The surface in question is one face of Immunity protein 10 from Streptosporangiaceae, where exposed strands meet neighbouring loops. Greasy side chains sit in the strands, and acidic residues crowd the edges and loops. A binder here has to satisfy both oily and negatively charged neighbours. Our binder is a nanobody, a single antibody domain that reaches its target mainly through three loops, CDR1, CDR2 and CDR3. All structures and all changes in binding here are computed, not measured.

Target, Immunity protein 10: MVVRAANRDEDDELIMLGMAEYEDGSGNSLIFIVSREGEQDVELEMDAYCIVRETQATTYGGVTACELASGRLTVHFTEEAAGELDVRPVLRMDLQLDDRGVGLVRSGLREILSSGCRDERPRLSGL
Starting binder, the first current lead: QVQLVETGGGLVQPGGSLRLSCAASGFFVNNFLMGWARQVPGKGLEWVSYISNQGDAYYQDSVKGRFTISRDNAKSTVYLQMNSLKPEDTAVYYCATALLIGGELRPLHSWGQGTQVTVSS

Folding the sequences together gives this model.
């Protein structure tokens, strides 16, 4: 997958990082989302991050490793998460972004993928 | 940030029709569910209708058969065609983008100003 657009957006309730094939958000995309700490987090049952594709395919958690090196992002999924997202268990993304865009991806994924239980957190490299 | 602008409210007689529009802008907005919630006087906020990015529509029981939701992803706009309006449809209508999280529809932003719909003779 080639990534030509990345955006990080946040408010008091959510942190989102989106990556897309084209600058207008068209083509293949992945959006990573996690709730910020709040009074209602336990009641909403969002105790892990969420990943959404352009098809609305969605998984909760399910990343086992994530590596960023030399503008290439590699995301490893459980078989269940890969099936739910309809992706290969090892997803490679070529980040055709400037240094600012790569920085947004690095910081956003570090924060989002570090959420949840320690035993369920993926191995992170280059983030 | 997603920004939403609601238009199309107004005063209408019972049995009349209105069409609400919501123009959305921001990151990847076309990848989310879009829809309408309303604030009925003296009641809490309730979801009215939403539509997936693939066009699958959902309606609360009280509006089924009278309201039709649609979206135009090229314009990042969602529409609510409201026919056979009743006095109990009187409310401020709010547009939203949302996700299903844990089986619950969760809006991705704070509610805006909305658009007033008043059904009265």
């Amino acid at each position: 997958m080639v990534v030509r657009a990345a955006n990080r957006d946040e408010d008091d309730e959510l942190i989102m990082l989106g990556m897309a094939e084209y600058e207008d958000g068209s083509g293949n995309s992945l959006i990573f989302i996690v709730s910020r700490e709040g009074e209602q987090d336990v009641e909403l049952e969002m105790d892990a991050y969420c990943i959404v594709r352009e098809t609305q395919a969605t998984t909760y958690g399910g990343v086992t490793a994530c590596e960023l090196a030399s503008g290439r992002l590699t995301v490893h999924f459980t078989e269940e998460a890969a099936g739910e997202l309809d992706v290969r268990p090892v997803l490679r993304m070529d980040l055709q972004l400037d240094d600012r865009g790569v920085g947004l991806v690095r910081s956003g994924l570090r924060e989002i993928l570090s959420s949840g239980c320690r035993d369920e957190r993926p191995r992170l490299s280059g983030l | 940030q997603v920004q939403l602008v609601e238009t199309g409210g107004g005063l209408v007689q019972p049995g009349g029709s209105l069409r609400l529009s919501c123009a959305a802008s921001g990151f990847f907005v076309n990848n989310f569910l879009m829809g309408w919630a309303r604030q009925v006087p003296g009641k809490g906020l309730e979801w009215v209708s939403y539509i997936s990015n693939q066009g699958d529509a959902y309606y609360q029981d009280s509006v089924k058969g009278r309201f039709t939701i649609s979206r135009d992803n090229a314009k990042s706009t969602v529409y609510l065609q409201m026919n056979s309006l009743k006095p109990e449809d009187t409310a401020v209508y709010y547009c939203a983008t949302a996700l299903l999280i844990g089986g619950e529809l969760r809006p991705l932003h704070s509610w805006g100003q909305g658009t007033q719909v008043t059904v009265s003779s």

Residues are numbered sequentially along each chain. In the starting model, the binder's Phe27, Phe28 and Phe32 (CDR1) and Leu99, Ile101 and Leu108 (CDR3) supply greasy contacts, while Asn53 (CDR2) hydrogen-bonds to the backbone of the target's Glu54.

## Trial 1: Gly102Lys and Ser110Arg

Problem: Suppose Gly102Lys and Ser110Arg, both in CDR3, are present. Does this binder become a poorer binder of the target?

Solution: No, a better one, by prediction, and the pair is carried forward. Gly102 only grazes the target's Tyr60, and Ser110 has no steady contact. In the new model Lys102 forms a salt bridge with the target's Glu84, and Arg110 forms one with its Asp9. Positive charge meeting an acidic surface probably helps, though the pose also shifts and the two substitutions are not separated.

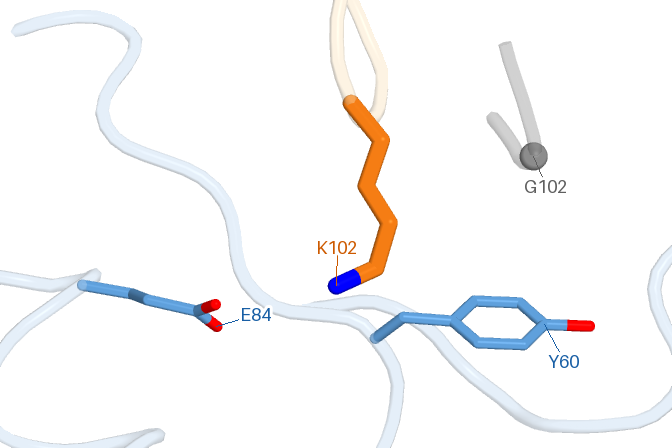
Gly102Lys with the target's Tyr60 and Glu84, the old binder laid onto the new pose; the old side chain is gray, the new one orange and the target's residues blue. Dashes in these pictures mark polar contacts in a single prediction; only those that persist from model to model count as bonds in the text.

## Trial 2: Phe32Met

Problem: How would you characterise the impact of Phe32Met, in CDR1, on the modelled bound state?

Solution: The bound state is predicted to be stabilised, and Met32 joins the current lead. This is a surprise from the contacts alone. Phe32 lies against the target's Ile31 and Ile33, and its backbone hydrogen-bonds to Gln56; Met32 merely grazes Met16. Nearby, the binder's Phe28 gains contact with Arg8 and Leu17, and Asn30 gains a hydrogen bond to the backbone of Asp24. Those gains may compensate, but the contacts do not settle the matter.

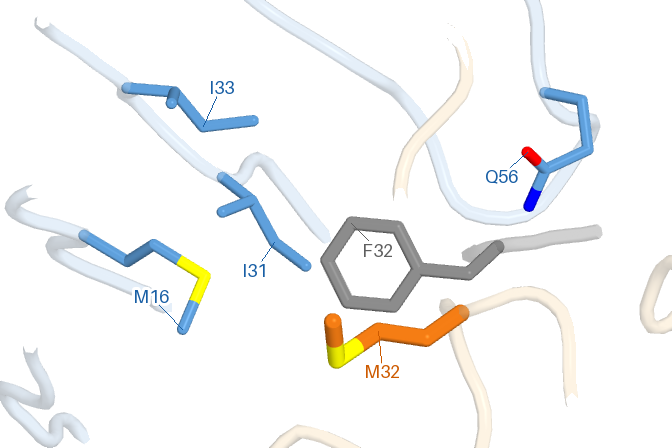
Phe32Met with the target's Met16, Ile31, Ile33 and Gln56.

## Trial 3: Phe27Tyr, Leu99Arg, Arg106Asn and Arg110Asn

Problem: Describe the change in predicted affinity resulting from Phe27Tyr in CDR1 together with Leu99Arg, Arg106Asn and Arg110Asn in CDR3.

Solution: Predicted affinity falls by a large margin, and the current lead stays. In that lead, Phe27 nestles among target residues including Ala5, Ala6 and Met19, Leu99 touches Ile33, and Arg106 and Arg110 form salt bridges with Glu13 and Asp9. The variant yields no pose reliable enough to read new contacts from. Losing two positive charges beside acidic residues is a likely contributor, but four substitutions together leave the blame unassigned.

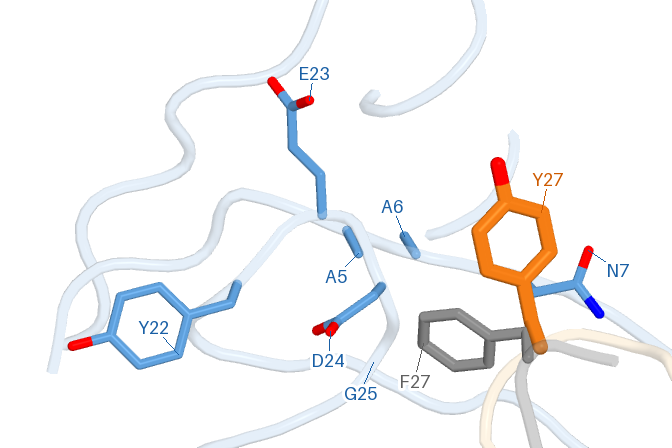
Phe27Tyr with the target's Ala5, Ala6, Asn7, Tyr22, Glu23, Asp24 and Gly25.

## Trial 4: Asn31Val and Leu108Phe

Problem: Would you keep the variant with Asn31Val in CDR1 and Leu108Phe in CDR3, or drop it?

Solution: Either way; predicted binding hardly shifts, so the current lead stays. Asn31's side chain hydrogen-bonds to Ser29 and the backbone of Gly25 on the target. Val31 gives up both, keeping its contact with Ile31 and its backbone hydrogen bond to Gln56. Phe108 meanwhile widens Leu108's contact with Met16 to include Asp9, Glu10 and Asp11. The larger greasy surface may offset the lost polar contacts.

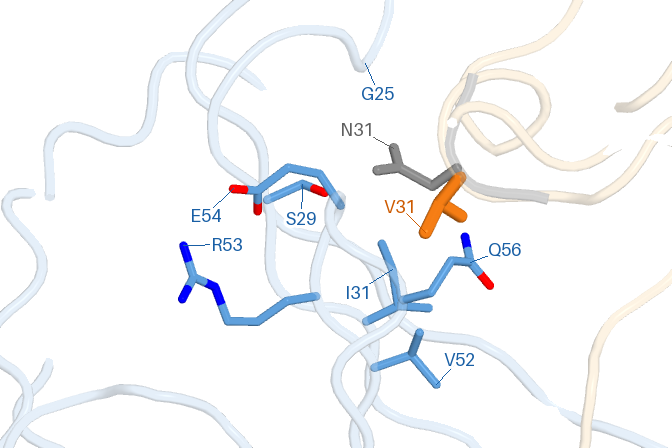
Asn31Val with the target's Gly25, Ser29, Ile31, Val52, Arg53, Glu54 and Gln56.

## Trial 5: Phe28Leu

Problem: How does Phe28Leu, in CDR1, change the binder's engagement with the target?

Solution: It is predicted to weaken engagement, so Phe28 stays. The phenylalanine covers a broad patch of the target, from Asn7, Arg8 and Asp9 to Met16, Leu17, Gly18 and Ile31. Leu28 touches only Ala20 and Ile31, and the binder's neighbouring Phe27 loses contacts too. Leucine is still greasy, so the likely shortfall is the size and flatness of the aromatic ring, although the pose also shifts.

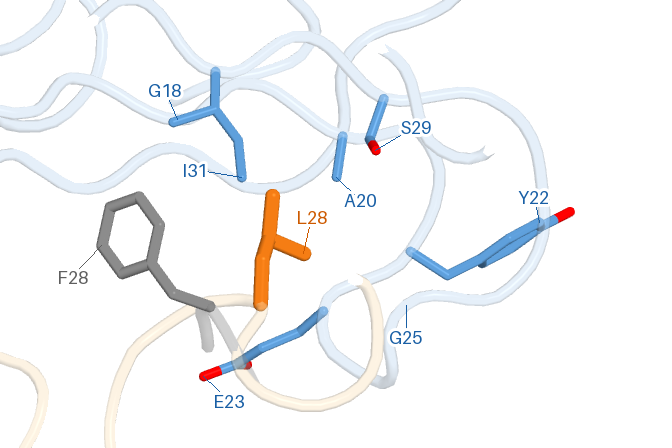
Phe28Leu with the target's Gly18, Ala20, Tyr22, Glu23, Gly25, Ser29 and Ile31.

## Trial 6: Ile101Leu and Arg110Tyr

Problem: Suppose Ile101Leu and Arg110Tyr, both in CDR3, are present. Does this binder become a poorer binder of the target?

Solution: Yes, a poorer one, by prediction; the current lead is unchanged. Ile101 rests on the target's Leu14, whereas Leu101 lightly touches Met46, Cys50 and Tyr60. Tyr110 still hydrogen-bonds to Asp9, but Arg110's salt bridge there and its hydrogen bond to the backbone of Glu10 are gone. Tyrosine's lack of positive charge plausibly costs binding, yet the trial cannot say which substitution matters more.

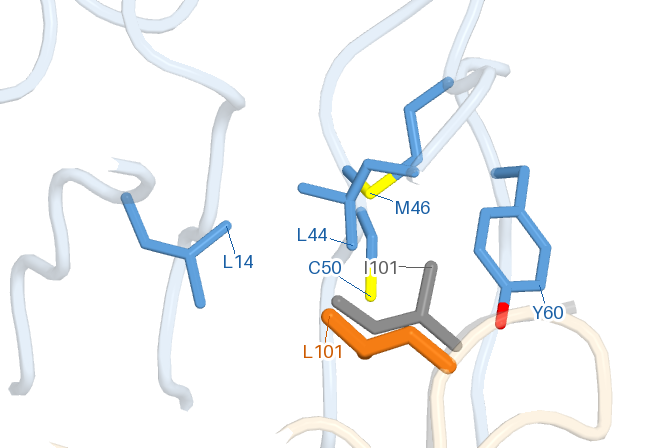
Ile101Leu with the target's Leu14, Leu44, Met46, Cys50 and Tyr60.

## Trial 7: Asn53Phe, Ile101Thr, Lys102Gln and Gly103Pro

Problem: How would you characterise the impact on the modelled bound state of Asn53Phe in CDR2 with Ile101Thr, Lys102Gln and Gly103Pro in CDR3?

Solution: The bound state is predicted to be strongly destabilised, and none of the four is kept. Asn53 normally hydrogen-bonds to Gln56 and the backbone of Glu54, Ile101 touches Leu14, and Lys102 pairs with Glu45 and lies against Tyr60. No dependable pose emerges for the variant, so the replacements' contacts are unknown. Phenylalanine cannot replace asparagine's side-chain hydrogen bonds, which is one possible reason among several.

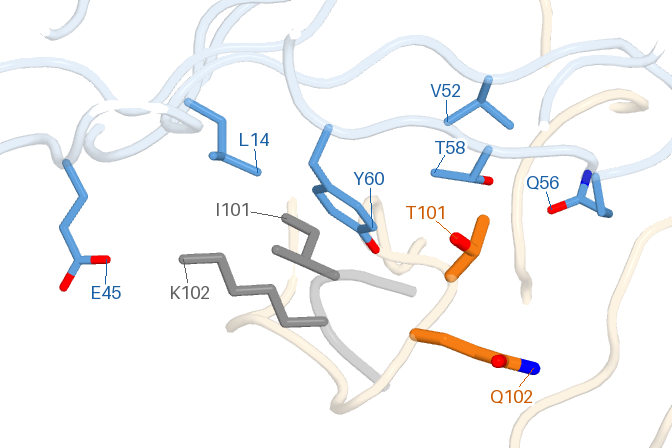
Lys102Gln and Ile101Thr with the target's Leu14, Glu45, Val52, Gln56, Thr58 and Tyr60, the variant laid onto the earlier design's pose.

## Trial 8: Phe28Asn and Asn53His

Problem: Describe the change in predicted affinity resulting from Phe28Asn in CDR1 and Asn53His in CDR2.

Solution: Predicted affinity falls a long way, and the current lead stands. Phe28 provides the broad contact seen earlier, and Asn53 the hydrogen bonds to Glu54's backbone and to Gln56. The modelled variant has no trustworthy pose. Asparagine is small and polar, a poor stand-in for a large greasy ring, but His53 may share the blame.

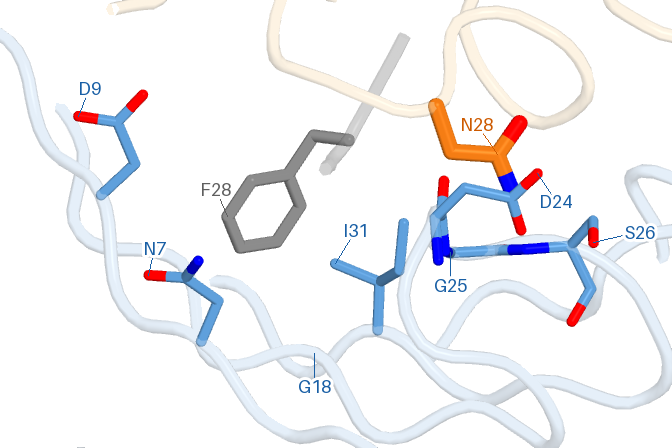
Phe28Asn with the target's Asn7, Asp9, Gly18, Asp24, Gly25, Ser26 and Ile31, the variant laid onto the earlier design's pose.

## Trial 9: Asn30Asp

Problem: Would you keep the Asn30Asp variant, a single substitution in CDR1, or drop it?

Solution: Drop it; predicted binding suffers badly. Asn30's side chain hydrogen-bonds to the backbone of the target's Asp24, while Asp30 makes no steady contact. The two residues are similar in size, so the new negative charge, set near acidic Asp24, is the likely problem. The current lead keeps Asn30.

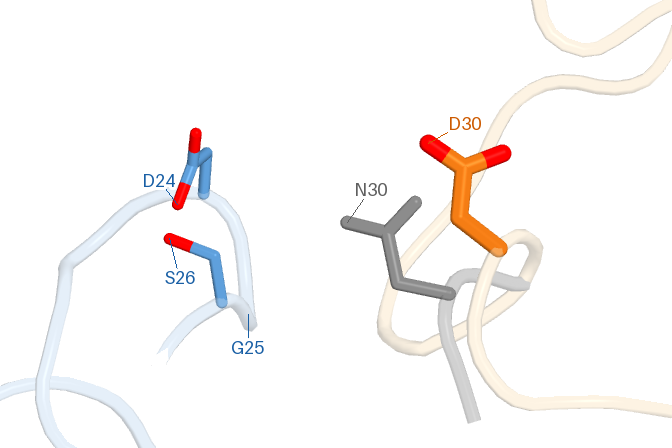
Asn30Asp with the target's Asp24, Gly25 and Ser26.

## Trial 10: Asn30His, Asn31Val, Pro107Glu and Leu108Phe

Problem: How do Asn30His and Asn31Val in CDR1, with Pro107Glu and Leu108Phe in CDR3, change the binder's engagement with the target?

Solution: They are predicted to strengthen it, and all four enter the current lead. His30 keeps the hydrogen bond to Asp24's backbone and adds contact with Gly25 and Ser26. Val31 touches Ile31 and Val52, and Phe108 reaches Asp9, Glu10, Asp11 and Met16. Position 107 only skims Asp11 before and after. Since Val31 and Phe108 made little difference as a pair in Trial 4, the gain probably needs His30, Glu107 or both; His30 has the clearer new contacts.

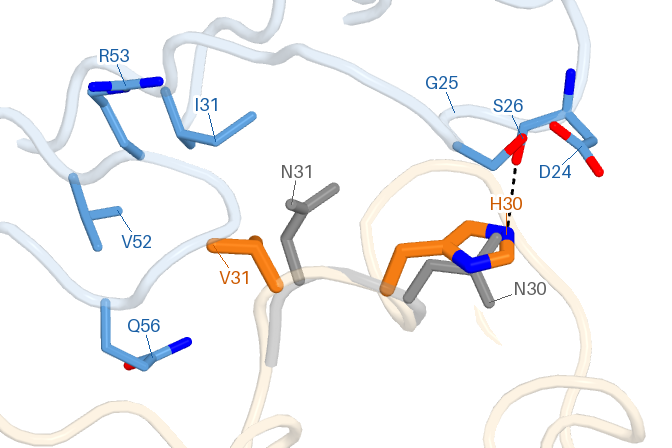
Asn31Val and Asn30His with the target's Asp24, Gly25, Ser26, Ile31, Val52, Arg53 and Gln56.

## Trial 11: Phe28Leu, His30Phe, Lys102Gly and Phe108Leu

Problem: Suppose Phe28Leu and His30Phe in CDR1, and Lys102Gly and Phe108Leu in CDR3, are present. Does this binder become a poorer binder of the target?

Solution: Yes, a much poorer one, by prediction, and the current lead holds. Leu28 retains only Asp9 and Gly18 from Phe28's broad patch. Phe30 touches Ala20, Glu23, Asp24 and Gly25 but loses histidine's hydrogen bond. Gly102 no longer lies against Tyr60, and Leu108 keeps only Met16. Reduced greasy contact at 28 and 108 fits the fall, without isolating a cause.

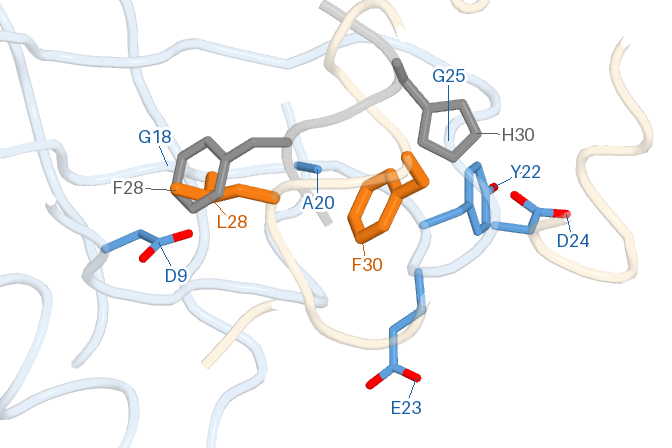
Phe28Leu and His30Phe with the target's Asp9, Gly18, Ala20, Tyr22, Glu23, Asp24 and Gly25.

## Trial 12: His30Asn, Val31Asn, Phe108Leu and Arg110Ser

Problem: How would you characterise the impact on the modelled bound state of His30Asn and Val31Asn in CDR1, with Phe108Leu and Arg110Ser in CDR3?

Solution: The bound state is predicted to be greatly destabilised; the current lead remains. Asn30 just grazes Asp24, and Leu108 just grazes Asp11 and Leu14. Asn31 does regain hydrogen bonds to Ser29 and Gly25's backbone. Ser110 has no steady contact, so the salt bridge with Asp9 disappears. That lost charge pairing is a plausible contributor, but the pose shifts and the substitutions act together.

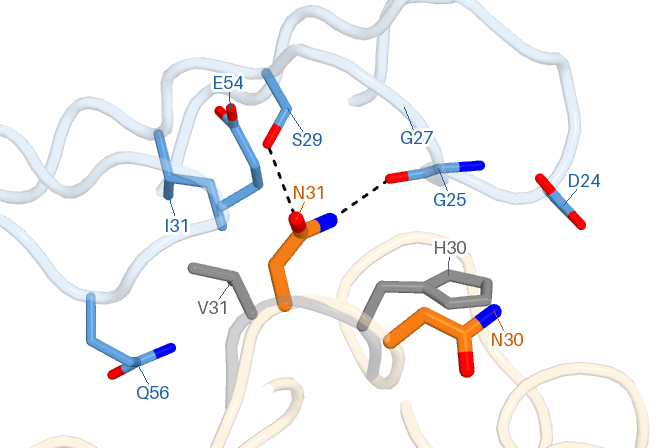
Val31Asn and His30Asn with the target's Asp24, Gly25, Gly27, Ser29, Ile31, Glu54 and Gln56.

## Trial 13: Asn53Pro

Problem: Describe the change in predicted affinity resulting from Asn53Pro, alone in CDR2.

Solution: Predicted affinity falls, and Asn53 stays in the current lead. Pro53 still rests against the target's Gln56, but the hydrogen bonds to Gln56 and to Glu54's backbone vanish. Proline's side chain has no polar group to make them, which probably explains the loss.

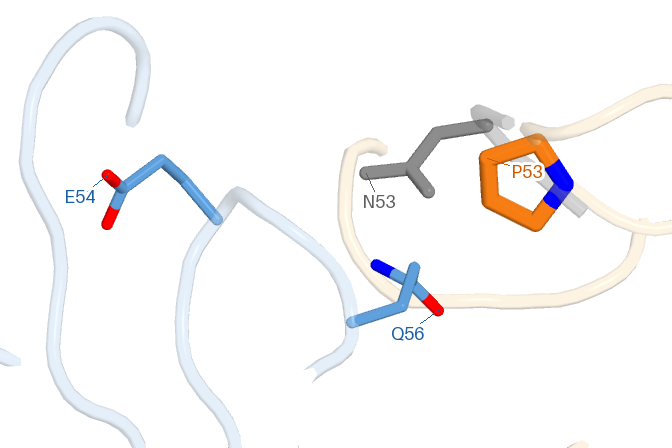
Asn53Pro with the target's Glu54 and Gln56.

## Trial 14: Phe28Asn and Asn53His

Problem: Would you keep the variant with Phe28Asn in CDR1 and Asn53His in CDR2, now tested on the newer lead, or drop it?

Solution: Drop it; predicted binding again suffers heavily. This time the contacts can be read. Asn28 touches only Ile31 of Phe28's whole patch, and His53 has no steady contact in place of Asn53's hydrogen bonds. Loss of greasy surface at 28 is a likely factor, though the two effects remain entangled.

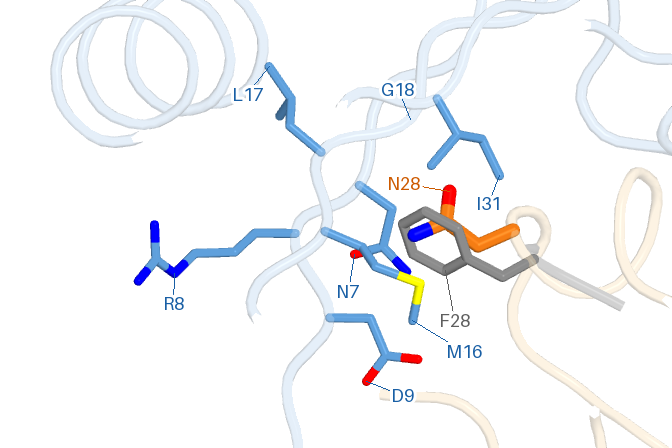
Phe28Asn with the target's Asn7, Arg8, Asp9, Met16, Leu17, Gly18 and Ile31.

## Trial 15: Phe27Tyr

Problem: How does Phe27Tyr, by itself in CDR1, change the binder's engagement with the target?

Solution: It is predicted to weaken engagement severely, so Phe27 is retained. Phe27 touches Ala5, Ala6, Asn7, Gly18, Met19, Ala20 and Gly25; Tyr27 keeps only Ala5 and Asn7. Both side chains are aromatic, so the added polar hydroxyl is the likely culprit in this greasy setting.

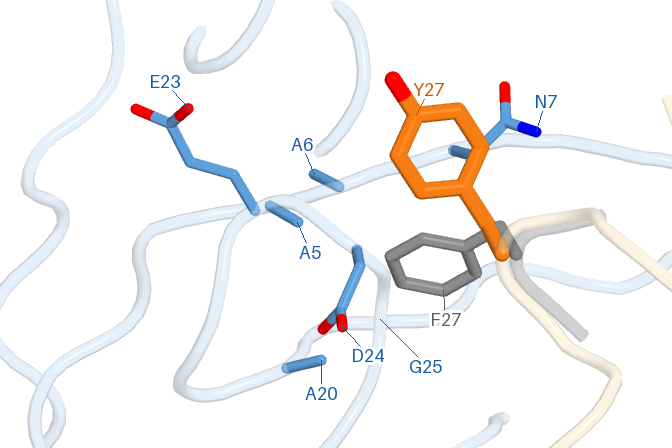
Phe27Tyr with the target's Ala5, Ala6, Asn7, Ala20, Glu23, Asp24 and Gly25.

## What this target wants from a binder

The best design overall is the Trial 10 variant, predicted to bind far better than the starting binder.

Best design: QVQLVETGGGLVQPGGSLRLSCAASGFFVHVMLMGWARQVPGKGLEWVSYISNQGDAYYQDSVKGRFTISRDNAKSTVYLQMNSLKPEDTAVYYCATALLIKGELREFHRWGQGTQVTVSS

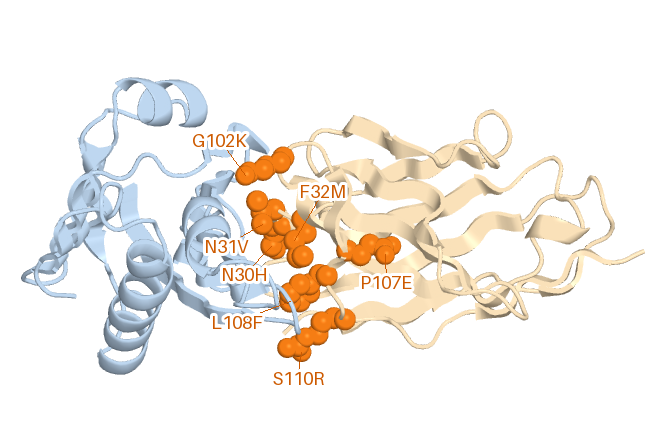
The whole final complex, target pale blue and binder pale orange, with the side chains that differ from the start as orange spheres.

The predictions favor a greasy aromatic core in CDR1. Position 27 wants phenylalanine; even tyrosine alone is costly. Position 28 also wants phenylalanine: leucine alone is worse, and asparagine fares badly in company with His53. Position 32 prefers methionine to phenylalanine, for reasons the contacts leave open.

At position 30, near Asp24, avoid a negative charge. Histidine looks favorable, but its gain arrives with other substitutions. Position 31 seems tolerant of asparagine or valine.

In CDR2, keep Asn53 for its side-chain hydrogen bonds; proline alone weakens predicted binding, and phenylalanine and histidine appear only in poor combinations.

In CDR3, the predictions favor Arg110 facing Asp9, with Arg106 near Glu13 and Lys102 beside Tyr60 as likely helpers. Leu99 and Ile101 supply greasy contacts, and Phe108 offers a wider one than leucine. None of these CDR3 positions is tested alone, so treat their individual value as provisional. Above all, match positive charge to the acidic edge, and keep polar groups out of the greasy core.